# Nanobody mutations at a flavodoxin surface

The nanobody covered a patch of flavodoxin made of a helix with exposed hydrophobic side chains, the loops beside it and a rim of charged residues. All structures and binding effects described here were computed, not measured.

Target sequence: MKNVVVIYKSKYGSTKKYAKWLSELLSCDIFETKNINIEKVMKYDTIILGGGLYACNIAGISFLKKNYKELQKKNLVVFGVGAAPYDDEVIKKLREVNFKDELNKIPCFYCRGAWDETKMSFIDYTLCSFFKKSIAKKERQGLKPAEAPLLSGEAFDWCNKENLTPILDYIREL

Starting nanobody sequence: QVQLQESGGGLVQPGGSLRLSCAASGTISLDGPVGWYRQAPGKERELVASILNPDLIIYAESVEGRFTISRDNVKNTLYLQMNSLKPEDTAMYYCRDYEDDSWGQGTQVTVSS

Structure prediction before any mutation:
């Protein structure tokens, strides 16, 4: 495989799991965003960034944005890890939030992760409660938001190596 | 290494207005999920307002209709416009970047006659 690196930013573990699986399948280097800098990343030809989703924001995407001048001629690939099932409208929103202007050419993939409220910090749990109230309000208004199953309070884990197949297919054709 | 800095707090009479600013420097970017929190003496820090994405802005019920969160991505600055201020709004106000779990040092808002 050409000189490839996986970099990731993970808050609750699912993104780390996908990043490790991907690095094993590609036999490539892997780093957390906090342990890498632009000088080290510039040594690779292909950079795969994985980030957990928070309201459609991809964690770690700021590294690419801030260093895009240096990275723009590299092969850039992004994947997001989120709790929602795959849906074309969710993917459109993901692109609108994270990939403006010259960044819109970067391929972005989606991997379904996990949801576990017991692992959240107090402040994040408070914000989650406001988010869940918004979902519940939409249901009372007759809307059917894709996030409605999260209202149950149950933990879910949808992580699966097969979700990486589109990324692997893309990398193998470079 | 404080990379978020709030300003614009002060003493104001009930019914008055203030505009808080939060400037980010270094590696922090305020174009992702961001928010304002406040903490009154002896109370827990509470959410005031957040921009989670361009289409999802959240306000605490106690400030809805009176406060407006906004940002300027060119200046890398987050704002909180606070109108119709009440004594209950007296608190230290903090900005937060959710991605890095970064907080500023806070700016004091005091609403008193």
């Amino acid at each position: 495989m050409k000189n490839v690196v996986v970099i990731y930013k993970s808050k609750y573990g699912s993104t780390k799991k996908y990043a490790k699986w991907l690095s094993e399948l590609l036999s490539c280097d892997i780093f957390e965003t906090k342990n890498i800098n632009i000088e080290k990343v510039m040594k690779y030809d292909t950079i795969i960034l994985g980030g957990g989703l928070y309201a459609c924001n991809i964690a770690g995407i700021s590294f690419l944005k801030k260093n895009y001048k240096e990275l723009q001629k590299k092969n850039l690939v992004v994947f997001g890890v989120g709790a929602a099932p795959y849906d074309d409208e969710v993917i459109k929103k993901l692109r609108e939030v994270n990939f403006k202007d010259e960044l819109n050419k970067i391929p972005c993939f989606y991997c379904r992760g996990a949801w576990d409220e017991t692992k959240m910090s107090f402040i994040d749990y408070t914000l989650c409660s406001f988010f869940k109230k918004s979902i519940a309000k939409k249901e009372r208004q007759g809307l059917k938001p894709a996030e409605a199953p999260l209202l149950s309070g149950e933990a879910f884990d949808w992580c699966n190596k097969e979700n990486l197949t589109p990324i692997l297919d893309y990398i193998r054709e470079l | 290494q404080v990379q978020l800095q709030e300003s614009g707090g002060g003493l104001v009479q009930p019914g008055g207005s203030l505009r808080l600013s939060c400037a980010a420097s270094g590696t922090i970017s305020l174009d992702g999920p961001v928010g304002w929190y406040r903490q009154a003496p002896g109370k827990e820090r509470e959410l005031v307002a957040s921009i989670l994405n361009p289409d999802l802005i959240i306000y605490a019920e106690s400030v809805e209709g009176r406060f407006t969160i906004s940002r300027d991505n060119v200046k890398n600055t987050l704002y909180l416009q606070m109108n119709s201020l009440k004594p209950e709004d007296t608190a230290m106000y903090y900005c937060r970047d959710y991605e890095d779990d970064s907080w500023g040092q806070g700016t004091q808002v005091t609403v008193s006659s």

Numbering is sequential along each chain, not an antibody scheme. Each design was made from the baseline, the best design up to that point, which was initially the starting nanobody.

1. P33L+L52I changed CDR1 and CDR2. P33 had rested on target Y54 and N57, while L52 had touched target L127 and made a backbone hydrogen bond to N57. The pair left the nanobody a far weaker predicted binder. No reliable pose emerged to show which mutation was responsible.

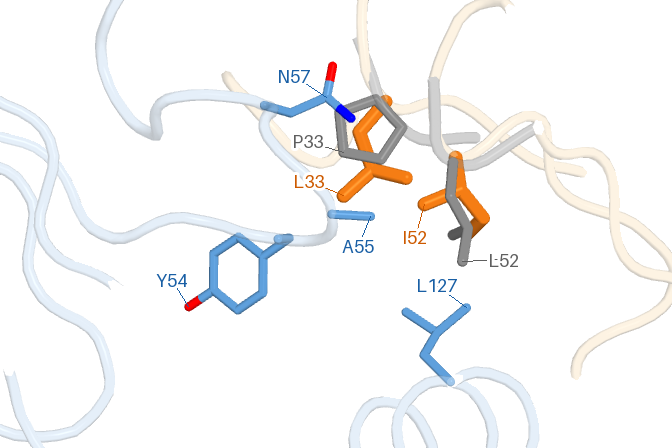
P33L+L52I is shown with target Y54, A55, N57 and L127, with old side chains gray, new ones orange and target residues blue. Only one of the repeated predictions is pictured each time, with dashes for its possible hydrogen bonds; the text follows the consensus of the predictions, so the two can differ.

2. I28T+D55L replaced a CDR1 residue that grazed target K66 and a CDR2 aspartate salt-bridged to target K93. Carrying both, the nanobody was predicted to bind far worse than the baseline. Its placement was uncertain. Losing the charge pair was a plausible cause, although I28T could have contributed.

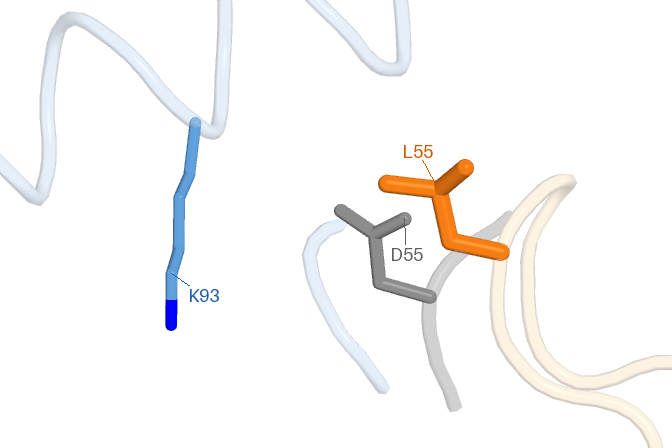
D55L is shown with target K93.

3. N53S+Y59L altered CDR2. N53 had hydrogen-bonded to the backbone of target A55 and touched V97, while Y59 had only brushed target F130. Introducing the pair sharply lowered predicted binding. The complex could not be modelled with confidence, but serine may have been too short for the hydrogen bond.

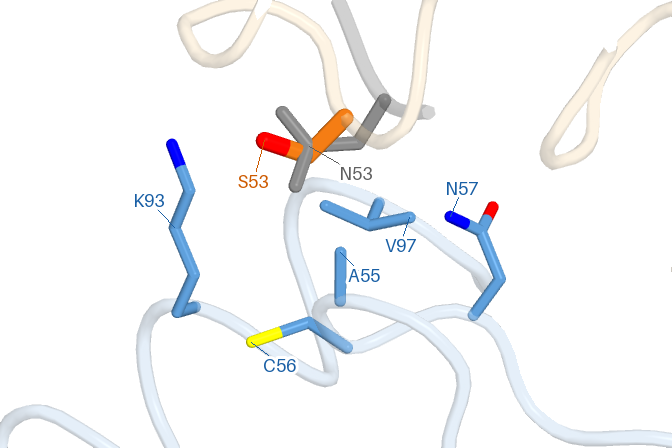
N53S is shown with target A55, N57 and V97.

4. I58L moved the branch point of a CDR2 side chain lying against target F130. It left the nanobody an about equally good predicted binder, and was not kept. Leucine met the same ring, apparently substituting one hydrophobic contact for another.

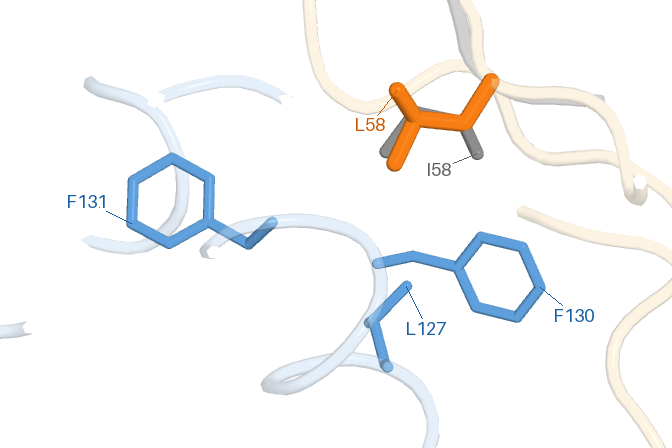
I58L is shown with target L127, F130 and F131.

5. L56Y enlarged a CDR2 residue that touched target F131. Carrying it, the nanobody was predicted to bind worse than the baseline. Tyrosine retained that contact, reached target S134, I135 and K138, and hydrogen-bonded to E147. Among other shifts, binder E99 traded its salt bridge to target K9 for a backbone hydrogen bond. Accommodating the ring may have cost more than the added contacts returned.

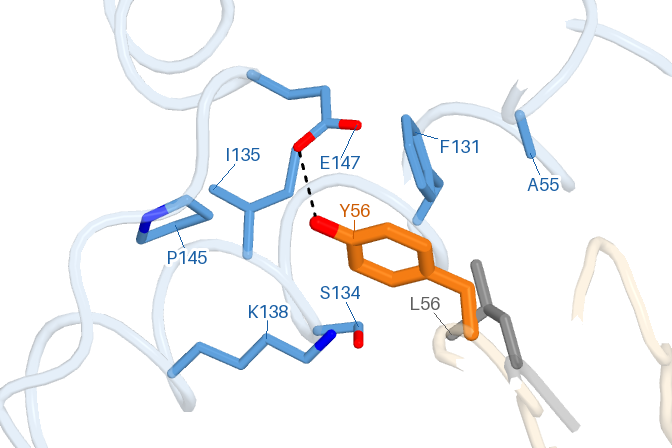
L56Y is shown with target F131, S134, I135, K138 and E147.

6. E99Q+D100W removed two CDR3 carboxylates, both salt-bridged to target K9. E99 had also touched target A59 and hydrogen-bonded to the G60 backbone. Introducing the pair greatly lowered predicted binding. No dependable pose remained. Lost charge pairing or the bulk of tryptophan could have been the reason.

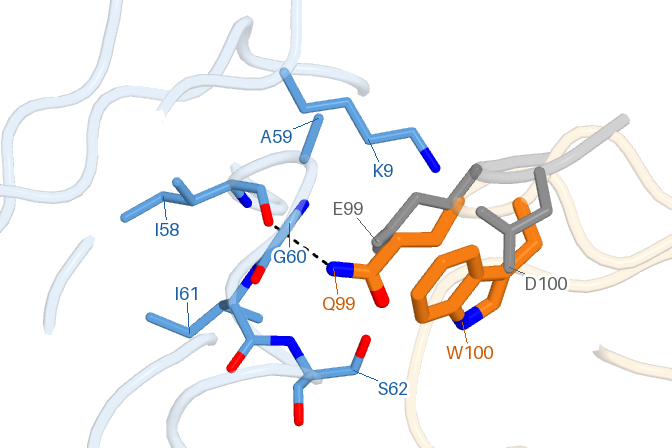
E99Q+D100W is shown with target K9, A59 and G60.

7. R96P+D101E also changed CDR3. R96 had touched target I123 and paired with D124, but lay near the positive K11. Binder D101 lay near the negative target D124. The mutations left the nanobody a far stronger predicted binder, and this became the baseline. P96 kept the I123 contact. E101 formed a salt bridge to target K11 and hydrogen bonds to S121 and the backbone of F122 and I123. Framework Y37 and R45 reached target F122, and framework L47 reached target T126. Relief of charge repulsion probably helped, though neither mutation was tested alone.

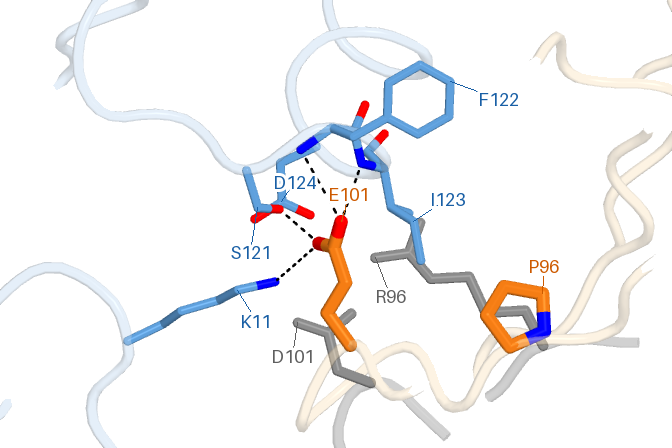
R96P+D101E is shown with target K11, S121, F122, I123 and D124.

8. E101T removed the glutamate that engaged target K11, S121, F122 and I123. Carrying it, the nanobody was predicted to bind about like the baseline, which stayed unchanged. Threonine made no lasting contact, while binder D31 reached target A59 and G60. The glutamate's bonds thus seemed dispensable, suggesting that the earlier gain owed more to replacing R96, D101 or both.

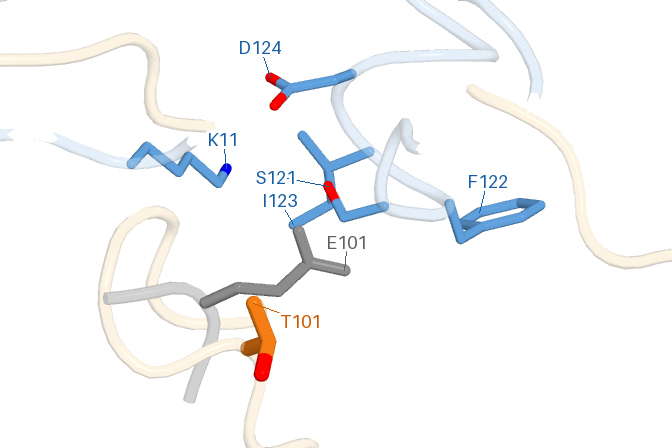
E101T is shown with target K11, S121, F122 and I123.

9. P33H+E99Q replaced the proline against target N57 and the glutamate contacting target K9, A59 and G60. Introducing the pair lowered predicted binding. H33 touched target L127, which binder Y98 relinquished, and Q99 lacked the hydrogen bond to the target G60 backbone. Either change could have mattered.

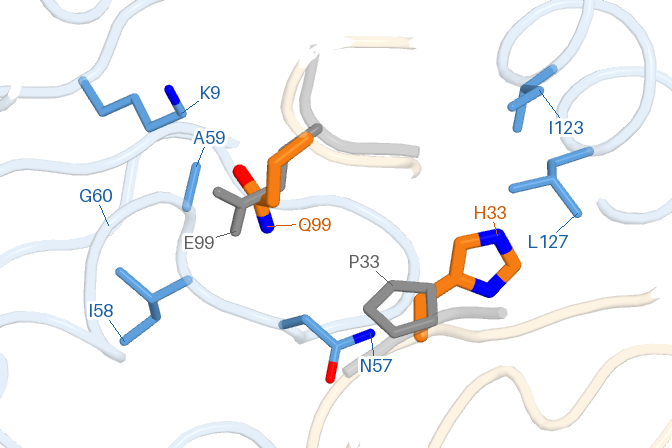
P33H+E99Q is shown with target K9, N57, A59, G60 and L127.

10. Y98R+E99D replaced a CDR3 tyrosine resting on target I123 and L127 and shortened the glutamate beside target K9, A59 and G60. It left the nanobody a stronger predicted binder and became the baseline. R98 formed a salt bridge to target D124, touched Y54 and I123, and made a backbone hydrogen bond to K11 despite their like charges. D99 paired with target K9, while binder D100 and E101 lost their salt bridges. The new charge pairs were perhaps better placed.

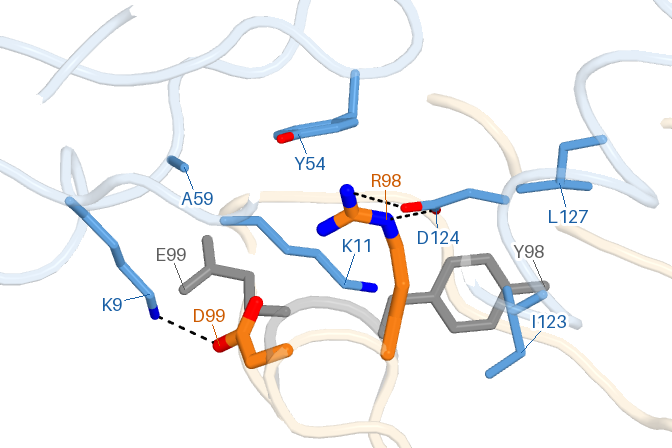
Y98R+E99D is shown with target K9, K11, Y54, I123 and D124.

11. L52I+I58V made conservative changes in CDR2, where L52 had contacted target N57 and L127, and I58 had touched target F130. Carrying both, the nanobody was predicted to bind far worse than the baseline. Both positions kept their partners, although binder D31 lost contacts with target A59 and S62. The contacts did not explain so large a drop.

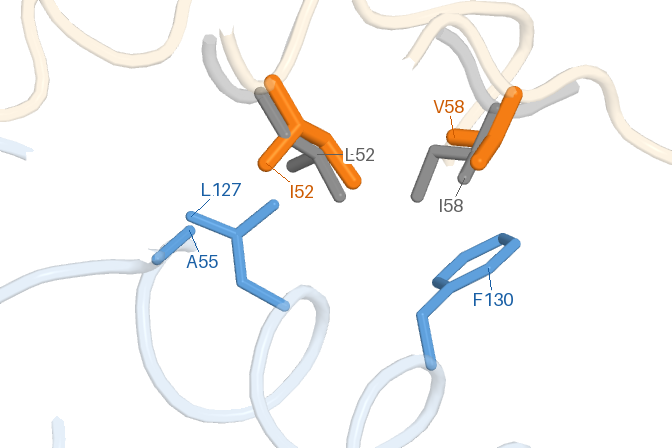
L52I+I58V is shown with target A55, L127 and F130.

12. I58L again replaced the isoleucine against target F130, now alongside the altered CDR3. Introducing it raised predicted binding, and it joined the baseline. Leucine still touched F130. Framework Y37 gained hydrogen bonds to target T126 and the I123 backbone, and framework L47 reached target L127, while binder E101 released target F122 and I123. The contrast with design 4 suggested a small repositioning that depended on the CDR3 sequence.

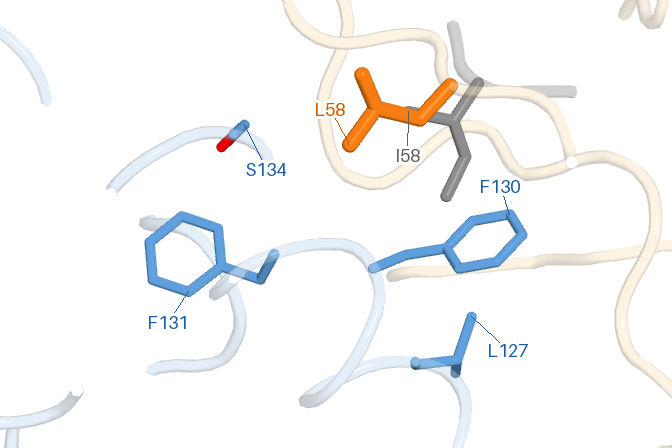
I58L is shown with target L127, F130, F131 and S134.

13. D31T+V34F changed CDR1, where D31 had hydrogen-bonded to the side chain and backbone of target S62, and V34 had skimmed target L127. The pair left the nanobody a weaker predicted binder. T31 only grazed target N57, and F34 added no real packing. The lost hydrogen bonds were a likely cost.

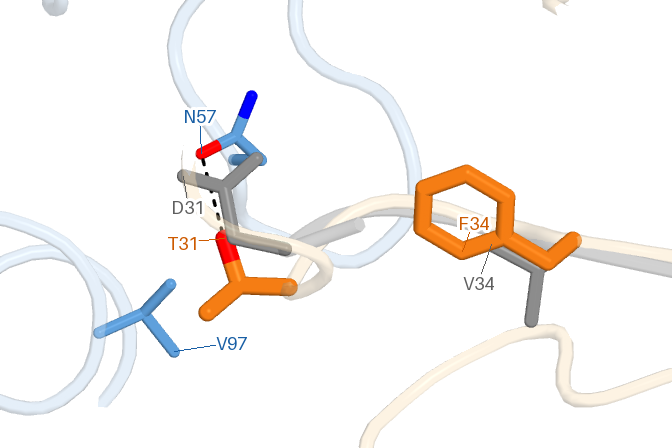
D31T+V34F is shown with target N57 and V97, with the old binder laid onto the new pose.

14. N53I+L56I replaced the asparagine bonded to the target A55 backbone and the leucine against target F131. Carrying both, the nanobody was predicted to bind far worse than the baseline. I53 touched A55 without a hydrogen bond, I56 had no stable partner, and binder L52 lost its backbone bond to target N57. Branching close to the backbone may have disturbed CDR2.

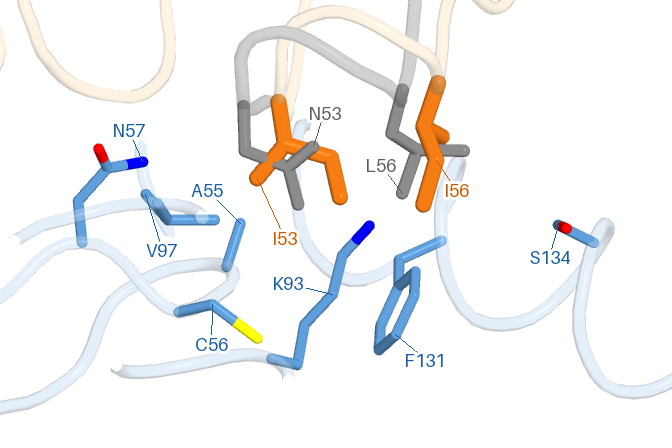
N53I+L56I is shown with target A55, N57, V97 and F131.

15. S50G+D99N removed a CDR2 side chain touching target F130 and neutralized the aspartate paired with target K9. Introducing the pair lowered predicted binding. G50 scarcely reached the ring, and N99 offered the lysine a hydrogen bond in place of a salt bridge. Either loss could have accounted for the decline.

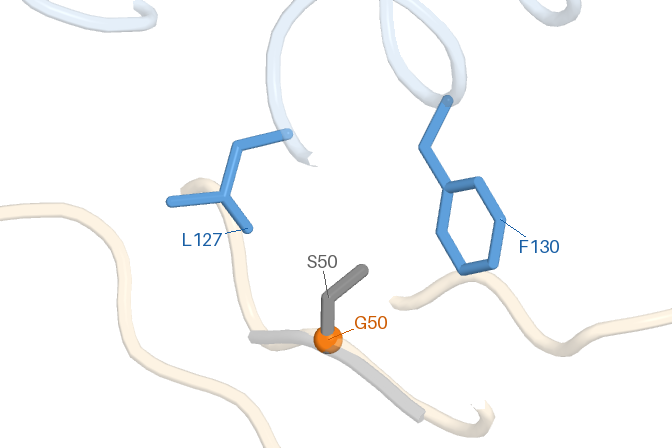
S50G is shown with target L127 and F130.

16. P54F+R98Y replaced a CDR2 proline in faint contact with target N57 and V97, and the arginine paired with target D124. It left the nanobody a far weaker predicted binder. F54 lay against target E96 and V97. Y98 preserved the arginine's packing but lost its salt bridge and backbone hydrogen bond, and framework Y37 and L47 also lost contacts. Those losses, or a less rigid CDR2, may have been responsible.

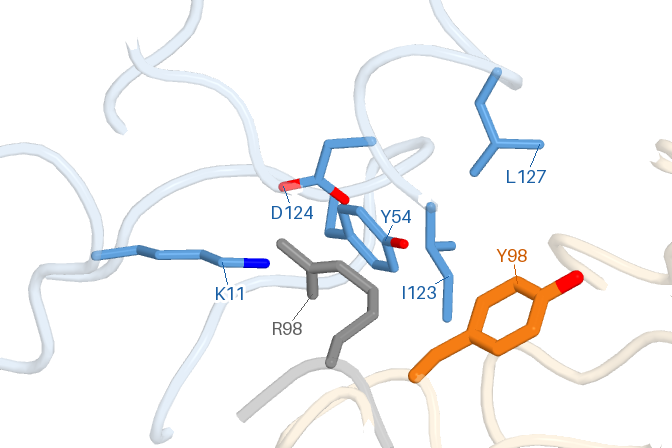
R98Y is shown with target K11, Y54, I123, D124 and L127.

Design 12 was the best overall. It carried I58L+R96P+Y98R+E99D+D101E, had a confidently modelled interface and was predicted to bind far better than the starting nanobody.

Final sequence: QVQLQESGGGLVQPGGSLRLSCAASGTISLDGPVGWYRQAPGKERELVASILNPDLILYAESVEGRFTISRDNVKNTLYLQMNSLKPEDTAMYYCPDRDDESWGQGTQVTVSS

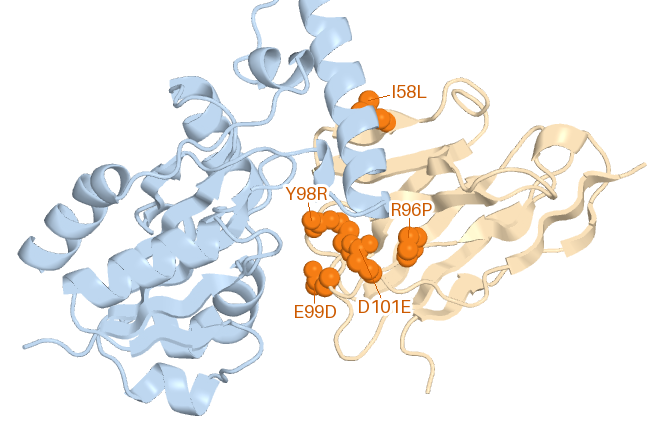
The final complex is shown with the target pale blue, the binder pale orange and side chains that differ from the start as orange spheres.

The predictions favored a hydrophobic cover for target F122, I123, L127, F130 and F131. Framework Y37, L47 and W103 supplied much of it, together with binder P96 and leucines at 52, 56 and 58, the last preferred only after CDR3 had changed. Around that core, they favored polar partners: binder D31 for target S62, binder N53 for the target A55 backbone, binder D55 for target K93, binder R98 for target D124, and a carboxylate at binder position 99 for target K9. Binder position 101 tolerated glutamate or threonine.

They disfavored tyrosine at binder position 56 and the starting R96 and D101 combination, which sat near like charges on the target. Designs that replaced binder P33 or N53, put isoleucine at 52, or neutralized 55 or 99 also fared worse. Those mutations always came with a second one, so their individual costs remained uncertain.